Student: The target is a DUF4143 domain-containing protein from Corynebacterium: MLGANNQKLKEDLLTTGFLFESAVVHDLRIMVEALGGKIYHYRDSNGHEIDAVLTFPDGRWAAVEIKLGAKAALNAQDSLKKAVAQIKAAQPPAFLAIISGNGPTLTLGENTITFPLSSLGWHGK

The starting nanobody, numbered sequentially along its chain, is: QVQLVESGGGSVQPGESLRLSCQASGRNSDLYSMAWYRQAPGKQRELVARINKNGGELYGDSAWGRFTISRDNTRNTVYLQMTSLNVEDTAVYYCNGQDNSGLFSPPGDEYWGRGTQVTVSS

Modelled complex:
């Protein structure tokens, strides 16, 4: 029954990933709306998805991918860039971000960062 | 002048599905993007979904995972397939069209339909 146990574990991990994505989108929406912006989900006919697309009153926009695992977050840059390339907009995105459960905070390219969800919290100054 | 006519609204029970249609007609009715918005009583109008000619689809949080927008460019028609409906989906659904490019570009000329009522109740 090793195969059946592995299938249940995989299903539980997928469910956890969906719950994590939903929690991150909820936190992002609160922050983005406080800045006067909007948050959306994106999909194209080729099956590319972007977990969150942020728009702001000044016309700038950003794309955010959400990956529970740190390794998945570090490897998500190419797929995020590929999905963003399908979007026709007046200007390129202001930034790309990949939010993880517990991954490191790193710059992955000129306009792309990854960081854990805990980095979205307000920190006292 | 572009005219947008919605159809397919109605009353359904929770868990059921509906498909809305919106046909664009008139001069310059080959719109770059088309969308569905909705407005429940006492609430602000919100984007449900938007689709451009390139097949890019944008979804509001309430629609993601349950609703699918699609378009037929030969008929200048946009559809919204709604599944797993619940009472919070009760609203007037409005068709929207824009003739400028981009999902995030400032709109050029913008067009609205008169709306179609969707009611979800036991």
């Amino acid at each position: 029954m090793l195969g059946a146990n592995n299938q249940k574990l995989k299903e539980d991990l997928l469910t956890t990933g969906f719950l994590f994505e939903s929690a991150v989108v909820h936190d992002l929406r609160i922050m983005v709306e406080a800045l006067g912006g909007k948050i959306y989900h994106y999909r194209d006919s080729n099956g590319h998805e972007i977990d969150a697309v942020l728009t702001f009153p000044d016309g700038r926009w950003a794309a955010v991918e959400i990956k529970l695992g740190a390794k998945a977050a570090l490897n998500a840059q190419d797929s995020l860039k590929k999905a963003v390339a399908q979007i026709k907009a007046a200007q390129p995105p202001a930034f790309l971000a990949i939010i993880s459960g517990n991954g490191p905070t790193l710059t992955l390219g000129e306009n792309t960062i990854t960081f854990p969800l805990s980095s979205l919290g307000w920190h006292g100054k | 002048q572009v005219q947008l006519v919605e159809s397919g609204g109605g009353s359904v029970q929770p868990g059921e599905s509906l498909r809305l249609s919106c046909q664009a007609s008139g001069r310059n009715s080959d719109l770059y993007s088309m969308a569905w918005y909705r407005q429940a009583p006492g609430k602000q109008r919100e984007l449900v979904a938007r689709i451009n000619k390139n097949g890019g689809e944008l979804y509001g949080d309430s629609a993601w995972g349950r609703f699918t927008i699609s378009r037929d460019n030969t008929r200048n028609t946009v559809y919204l397939q709604m599944t797993s409906l619940n009472v919070e989906d009760t609203a007037v659904y409005y068709c929207n069209g824009q003739d400028n490019s981009g999902l995030f570009s400032p709109p050029g000329d913008e067009y609205w339909g008169r709306g179609t009522q969707v009611t979800v109740s036991s």

Tutor: All structures and effects on binding discussed here are computed predictions, not laboratory measurements.

Student: What does Glu57→Ile + Asn100→Ser do to the binder?

Tutor: It is predicted to weaken binding. In CDR2, Glu57 holds target Arg43 through both a backbone hydrogen bond and a salt bridge, and uncharged isoleucine keeps only the former. Position 100, in CDR3, has no steady contact either way. The lost charge pair is the likelier cause, though this variant cannot separate the substitutions.

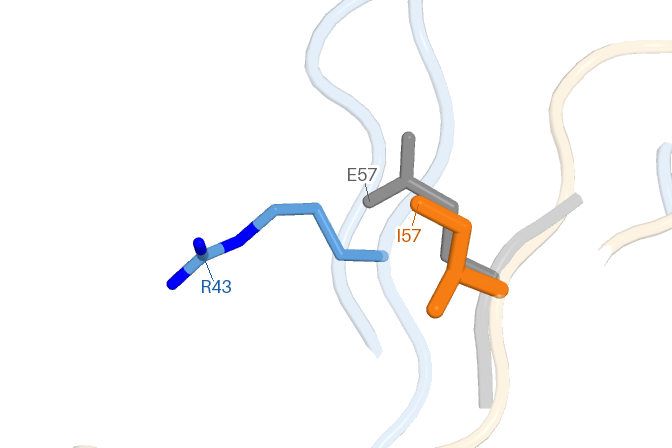
Glu57→Ile beside target Arg43, with the old side chain gray, the new one orange and the target blue. The close-ups each come from a single predicted structure, whose polar contacts are dashed; the description keeps to bonds found in a majority of the models.

Student: What about Leu58→Gly?

Tutor: Predicted affinity is far lower. Leu58, in CDR2, rests against target Tyr40 and Tyr42, and with glycine the binder cannot be placed reliably. Covering those rings with a nonpolar side chain seems important.

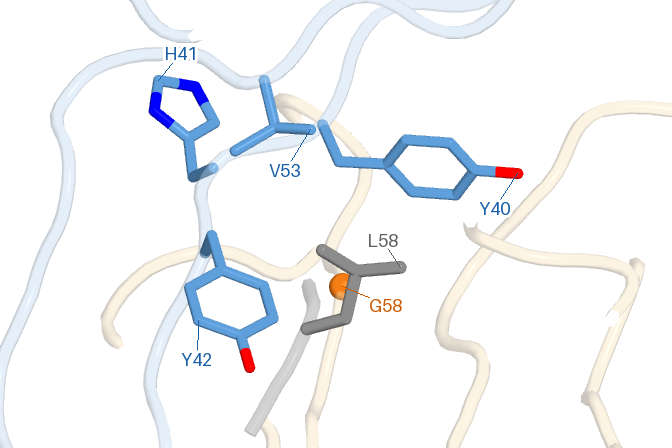
Leu58→Gly with target Tyr40, His41, Tyr42 and Val53.

Student: And Gly56→Asn + Glu57→Asp?

Tutor: The pair is predicted to be very damaging. Gly56 originally skims target Tyr42, Arg43 and Asp44, next to the Glu57 salt bridge. The variant has no trustworthy bound arrangement, so contacts cannot show which substitution is responsible.

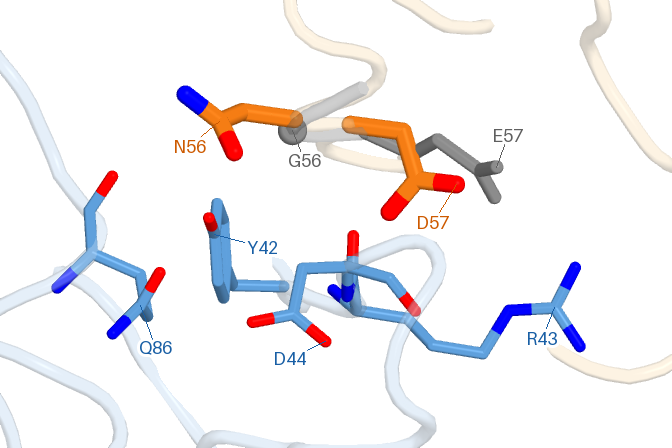
Gly56→Asn + Glu57→Asp laid onto the earlier design's pose, with target Tyr42, Arg43, Asp44 and Gln86.

Student: How does Ser101→Asp fare?

Tutor: Predicted binding is improved, and this variant replaces the starting design as the incumbent. Ser101, in CDR3, has no steady partner, whereas aspartate grazes target Lys88. The contact is light, but attraction between opposite charges may explain the gain.

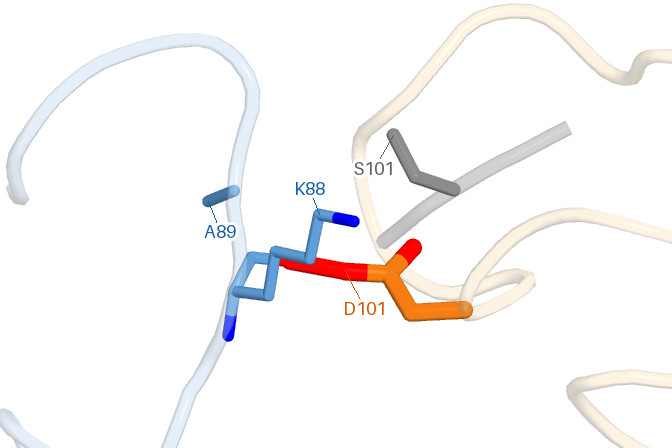
Ser101→Asp with target Lys88 and Ala89.

Student: What happens with Asn54→Thr?

Tutor: It is predicted to be tolerated, with binding about unchanged, so the incumbent keeps Asn54. Both small polar residues brush target Ser45, and threonine also just reaches Gln86. Neither seems to contribute much from this edge of CDR2.

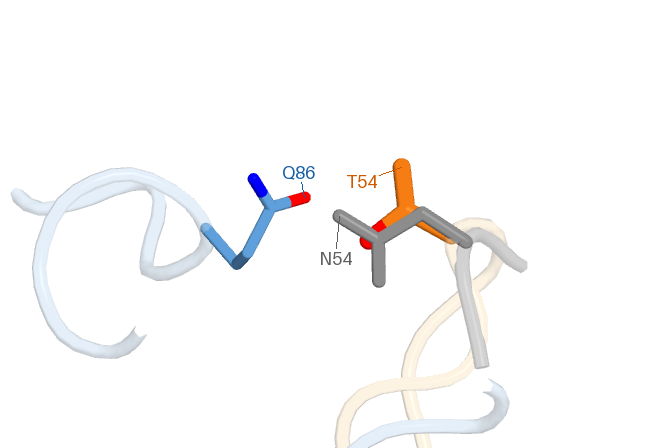
Asn54→Thr near target Gln86.

Student: And Glu57→Asp alone?

Tutor: Predicted binding is greatly reduced. The backbone bond to target Arg43 survives, but the salt bridge goes, and binder Tyr59 no longer lies against that arginine. Aspartate has the same charge but is one carbon shorter, which suggests that reach matters.

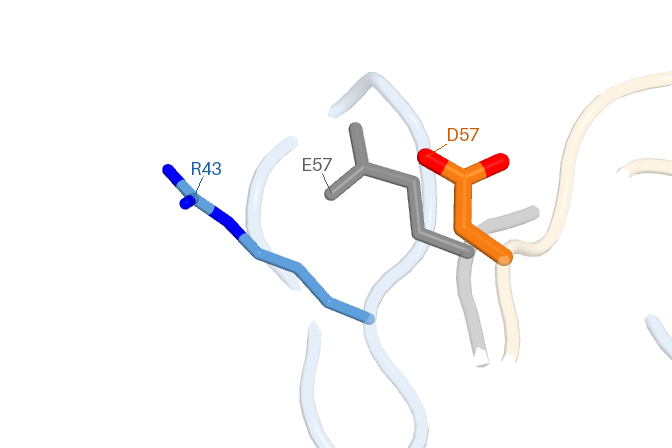
Glu57→Asp beside target Arg43.

Student: What does Gly56→Leu give?

Tutor: Lower predicted affinity. Leucine turns glycine's glancing contacts into packing against target Tyr42, Gln86 and Ile87, so lost contact is not the explanation. Glycine may allow a backbone shape that suits the neighbouring hydrogen bonds to the target's strand.

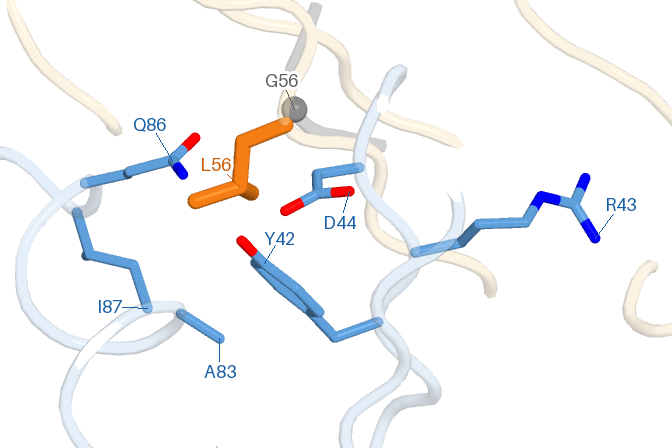
Gly56→Leu among target residues including Tyr42, Gln86 and Ile87.

Student: How about Tyr32→Leu + Tyr59→Arg?

Tutor: Together they are predicted to be damaging. In CDR1, position 32 loses a faint contact with target Lys88. In CDR2, Tyr59 lies against target Arg43 and hydrogen-bonds to it. Arginine keeps the backbone bond to target His41 but brings a positive charge close to Arg43. Repulsion is plausible, though neither substitution is isolated.

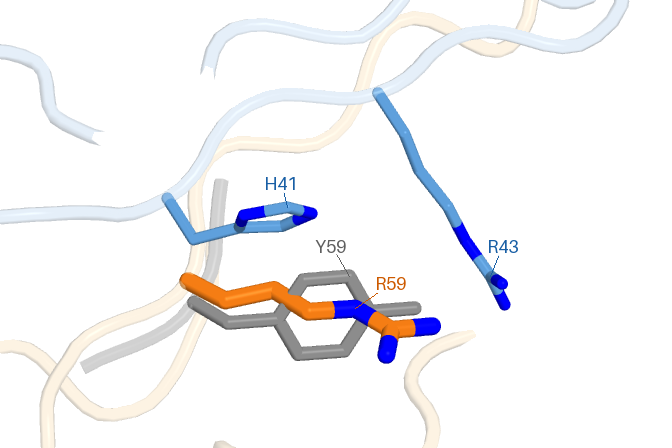
Tyr59→Arg with target His41 and Arg43.

Student: And Gly56→Trp + Tyr59→Ser?

Tutor: This variant is predicted to weaken binding severely. Tryptophan spreads over target Tyr42, Arg43, Asp44 and Gln86, while serine keeps the backbone bond to target His41 but gives up tyrosine's hold on Arg43. In the binder's framework, Asp61 loses its hydrogen bond to His41, and Trp64 its contact with Arg43. Both added bulk and the missing ring may contribute.

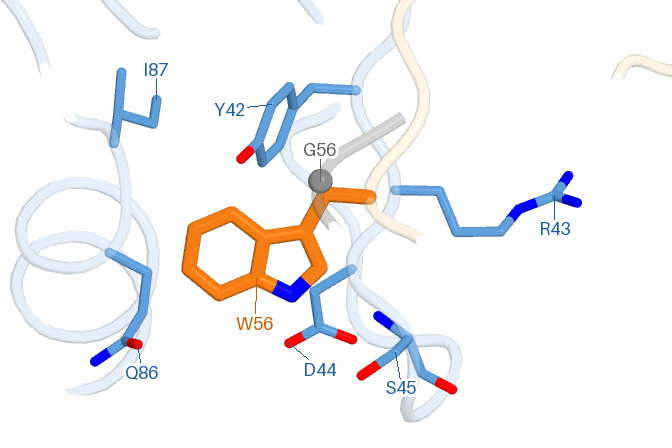
Gly56→Trp among target residues including Tyr42, Arg43, Asp44 and Gln86.

Student: What is the outcome for Gly56→Phe?

Tutor: Predicted binding is reduced. The ring settles against target Tyr42, Asp44 and Gln86, yet as with leucine, more contact brings no benefit. Glycine's small size or backbone freedom probably matters more here.

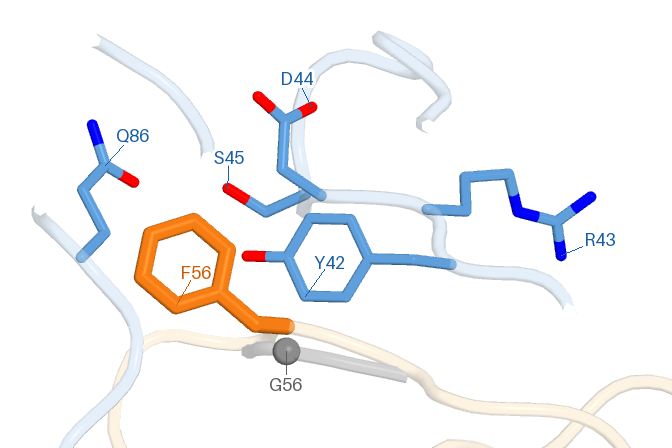
Gly56→Phe with target Tyr42, Arg43, Asp44, Ser45 and Gln86.

Student: What about Leu103→Phe?

Tutor: It is predicted to be advantageous and joins Asp101 in the incumbent. In the preceding incumbent, this CDR3 leucine has no persistent contact. Phenylalanine lightly meets target Ile87, and binder Leu58 regains its contact with target Tyr40. A larger nonpolar group may seat the loop better, but such small changes explain the gain only partly.

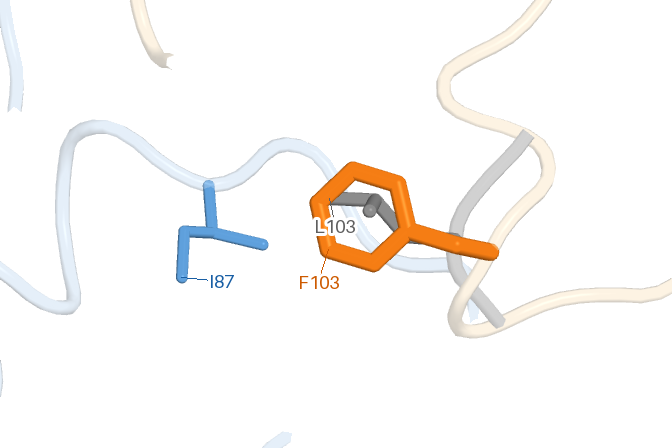
Leu103→Phe near target Ile87.

Student: And Ser105→Asp?

Tutor: Predicted affinity is lower. Serine, in CDR3, only grazes target Ala90, while aspartate sits against it and bonds to its backbone. Meanwhile binder Tyr32 loses contact with target Lys88. That loss, or the cost of stripping water from a carboxylate, may outweigh the new bond.

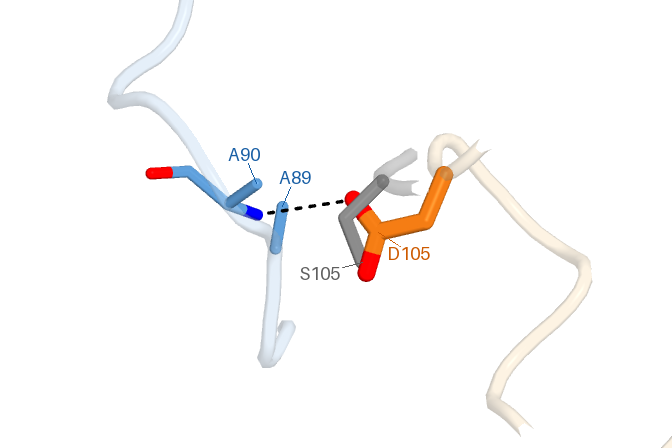
Ser105→Asp with target Ala89 and Ala90.

Student: How does Glu57→Ile do by itself?

Tutor: It is predicted to be damaging. The backbone bond to target Arg43 stays and the salt bridge disappears. A new backbone bond between binder Gly55 and target Ser45 does not compensate, which supports the value of the charge pair.

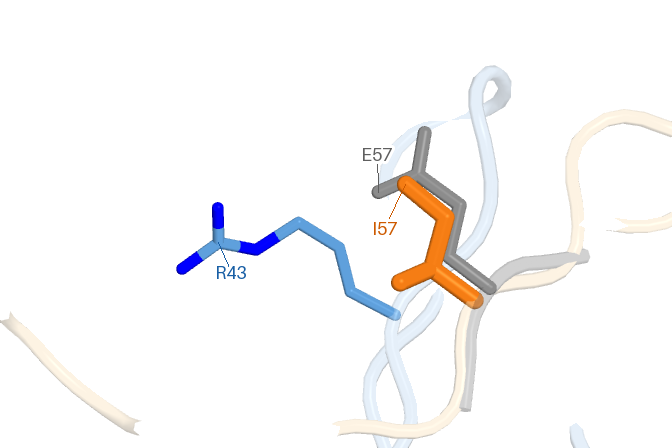
Glu57→Ile beside target Arg43.

Student: What follows from Asn54→Gln + Gly55→Val?

Tutor: Predicted binding is reduced. Both original residues touch the target only lightly, around Ser45. Glutamine now leans on target Lys88 and valine on Ser45, while binder Tyr32 loses its contact with Lys88. Glutamine may displace that tyrosine, or valine may strain the CDR2 turn.

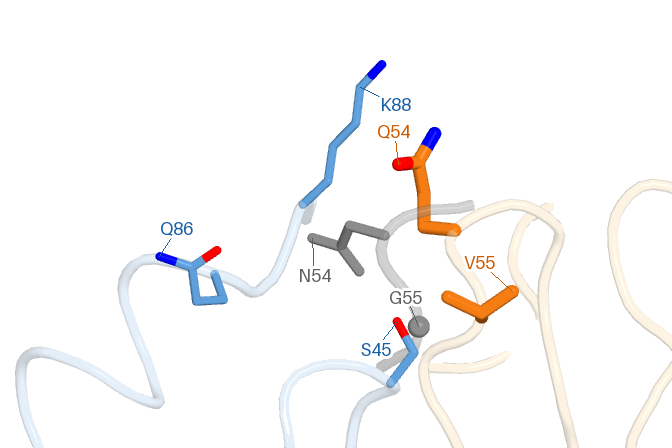
Asn54→Gln + Gly55→Val with target Ser45, Gln86 and Lys88.

Student: And Glu57→Asp on the present incumbent?

Tutor: Predicted affinity is again far lower. Aspartate lies against target Arg43 and keeps the backbone bond, but forms no salt bridge. A nearby negative charge apparently cannot replace glutamate's geometry.

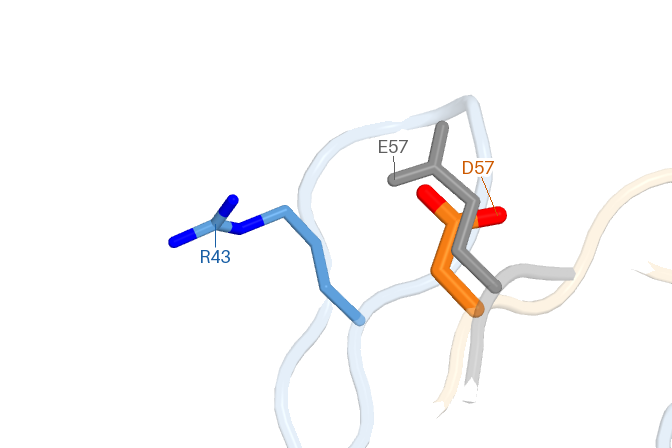
Glu57→Asp with target Arg43.

Student: What about Phe104→Tyr + Ser105→Asp?

Tutor: The combination is predicted to weaken binding. Phe104, in CDR3, nestles among target Val53, Trp61, Ile87 and Ala89. Tyrosine loses Val53, and its hydroxyl may suit this nonpolar patch poorly. However, Asp105, again bonded to the backbone of target Ala90, is unfavorable alone, so tyrosine's share is uncertain.

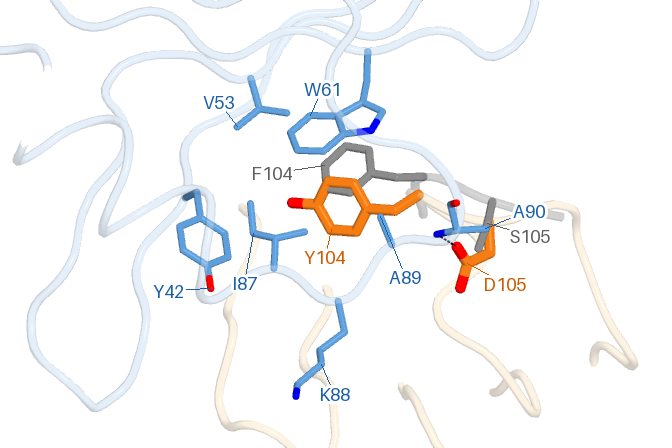
Phe104→Tyr + Ser105→Asp among target residues including Val53, Trp61, Ile87, Ala89 and Ala90.

Student: And Gly102→Asp + Phe104→Leu?

Tutor: This pair is predicted to strengthen binding, and both enter the incumbent. Where glycine has no steady contact, Asp102 lies against target Ala89 and Ala90 and bonds to the latter's backbone. Leucine keeps phenylalanine's nonpolar partners. Backbone bonds also form from binder Gly55 to target Ser45 and from binder Phe103 to target Lys88. The contacts point toward Asp102, but either substitution could contribute.

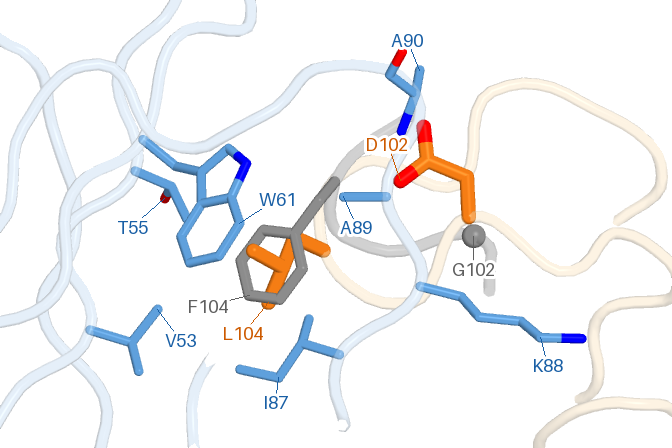
Gly102→Asp + Phe104→Leu among target residues including Val53, Trp61, Ile87, Ala89 and Ala90.

Student: What does Glu57→Ile + Asp102→Gly do?

Tutor: Predicted binding is sharply reduced. Isoleucine forfeits the salt bridge to target Arg43, and binder Tyr59 and Trp64 stop resting on that arginine. Glycine gives up target Ala89 and Ala90. The drop exceeds that for Glu57→Ile alone, hinting that Asp102 helps, although the backgrounds differ.

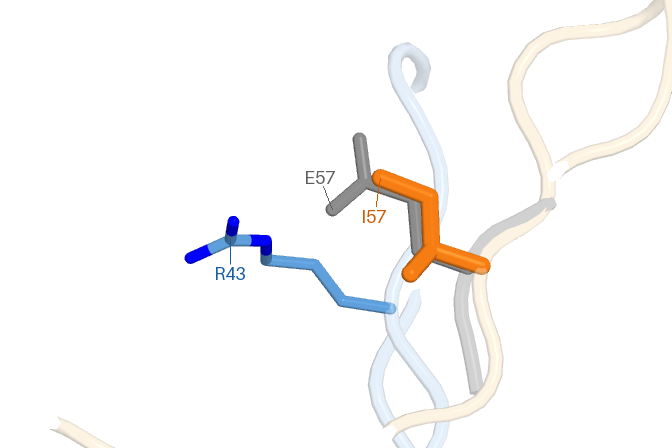
Glu57→Ile next to target Arg43.

Student: Which design is best overall?

Tutor: The incumbent carrying Ser101→Asp + Gly102→Asp + Leu103→Phe + Phe104→Leu, whose predicted affinity is far higher than the starting design's and whose interface is confidently modelled: QVQLVESGGGSVQPGESLRLSCQASGRNSDLYSMAWYRQAPGKQRELVARINKNGGELYGDSAWGRFTISRDNTRNTVYLQMTSLNVEDTAVYYCNGQDNDDFLSPPGDEYWGRGTQVTVSS

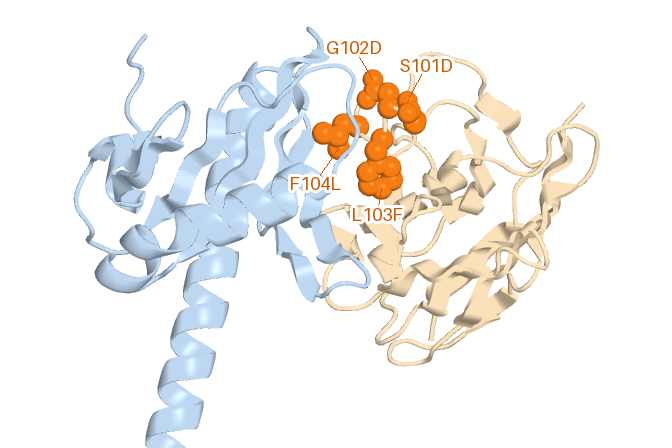
The whole final complex, with the target pale blue, the binder pale orange and side chains that differ from the start as orange spheres.

Student: So what does this target want from a binder?

Tutor: The predictions favor a CDR2 that pairs its backbone with the target's strand at His41 and Arg43. That means glutamate at binder position 57 to reach Arg43, a nonpolar leucine at 58 against target Tyr40, Tyr42 and Val53, glycine at 56, and probably tyrosine at 59. Framework residues complete this side, though no variant tests them: Leu47 meets target Tyr40, Asp61 forms a salt bridge with target Arg29, and Trp64 covers target His41 and Arg43.

In CDR3, the predictions favor aspartate at 101 near target Lys88 and phenylalanine at 103. They also favor, as a pair, aspartate at 102 by the backbone of target Ala90 and leucine at 104 in the nonpolar patch around target Val53 and Trp61.

They disfavor shortening or neutralizing binder Glu57, removing the Leu58 side chain, adding bulk at 56, placing aspartate at 105, and probably putting a positive charge beside target Arg43. As binder positions 56 and 105 show, extra contacts alone do not ensure higher predicted affinity.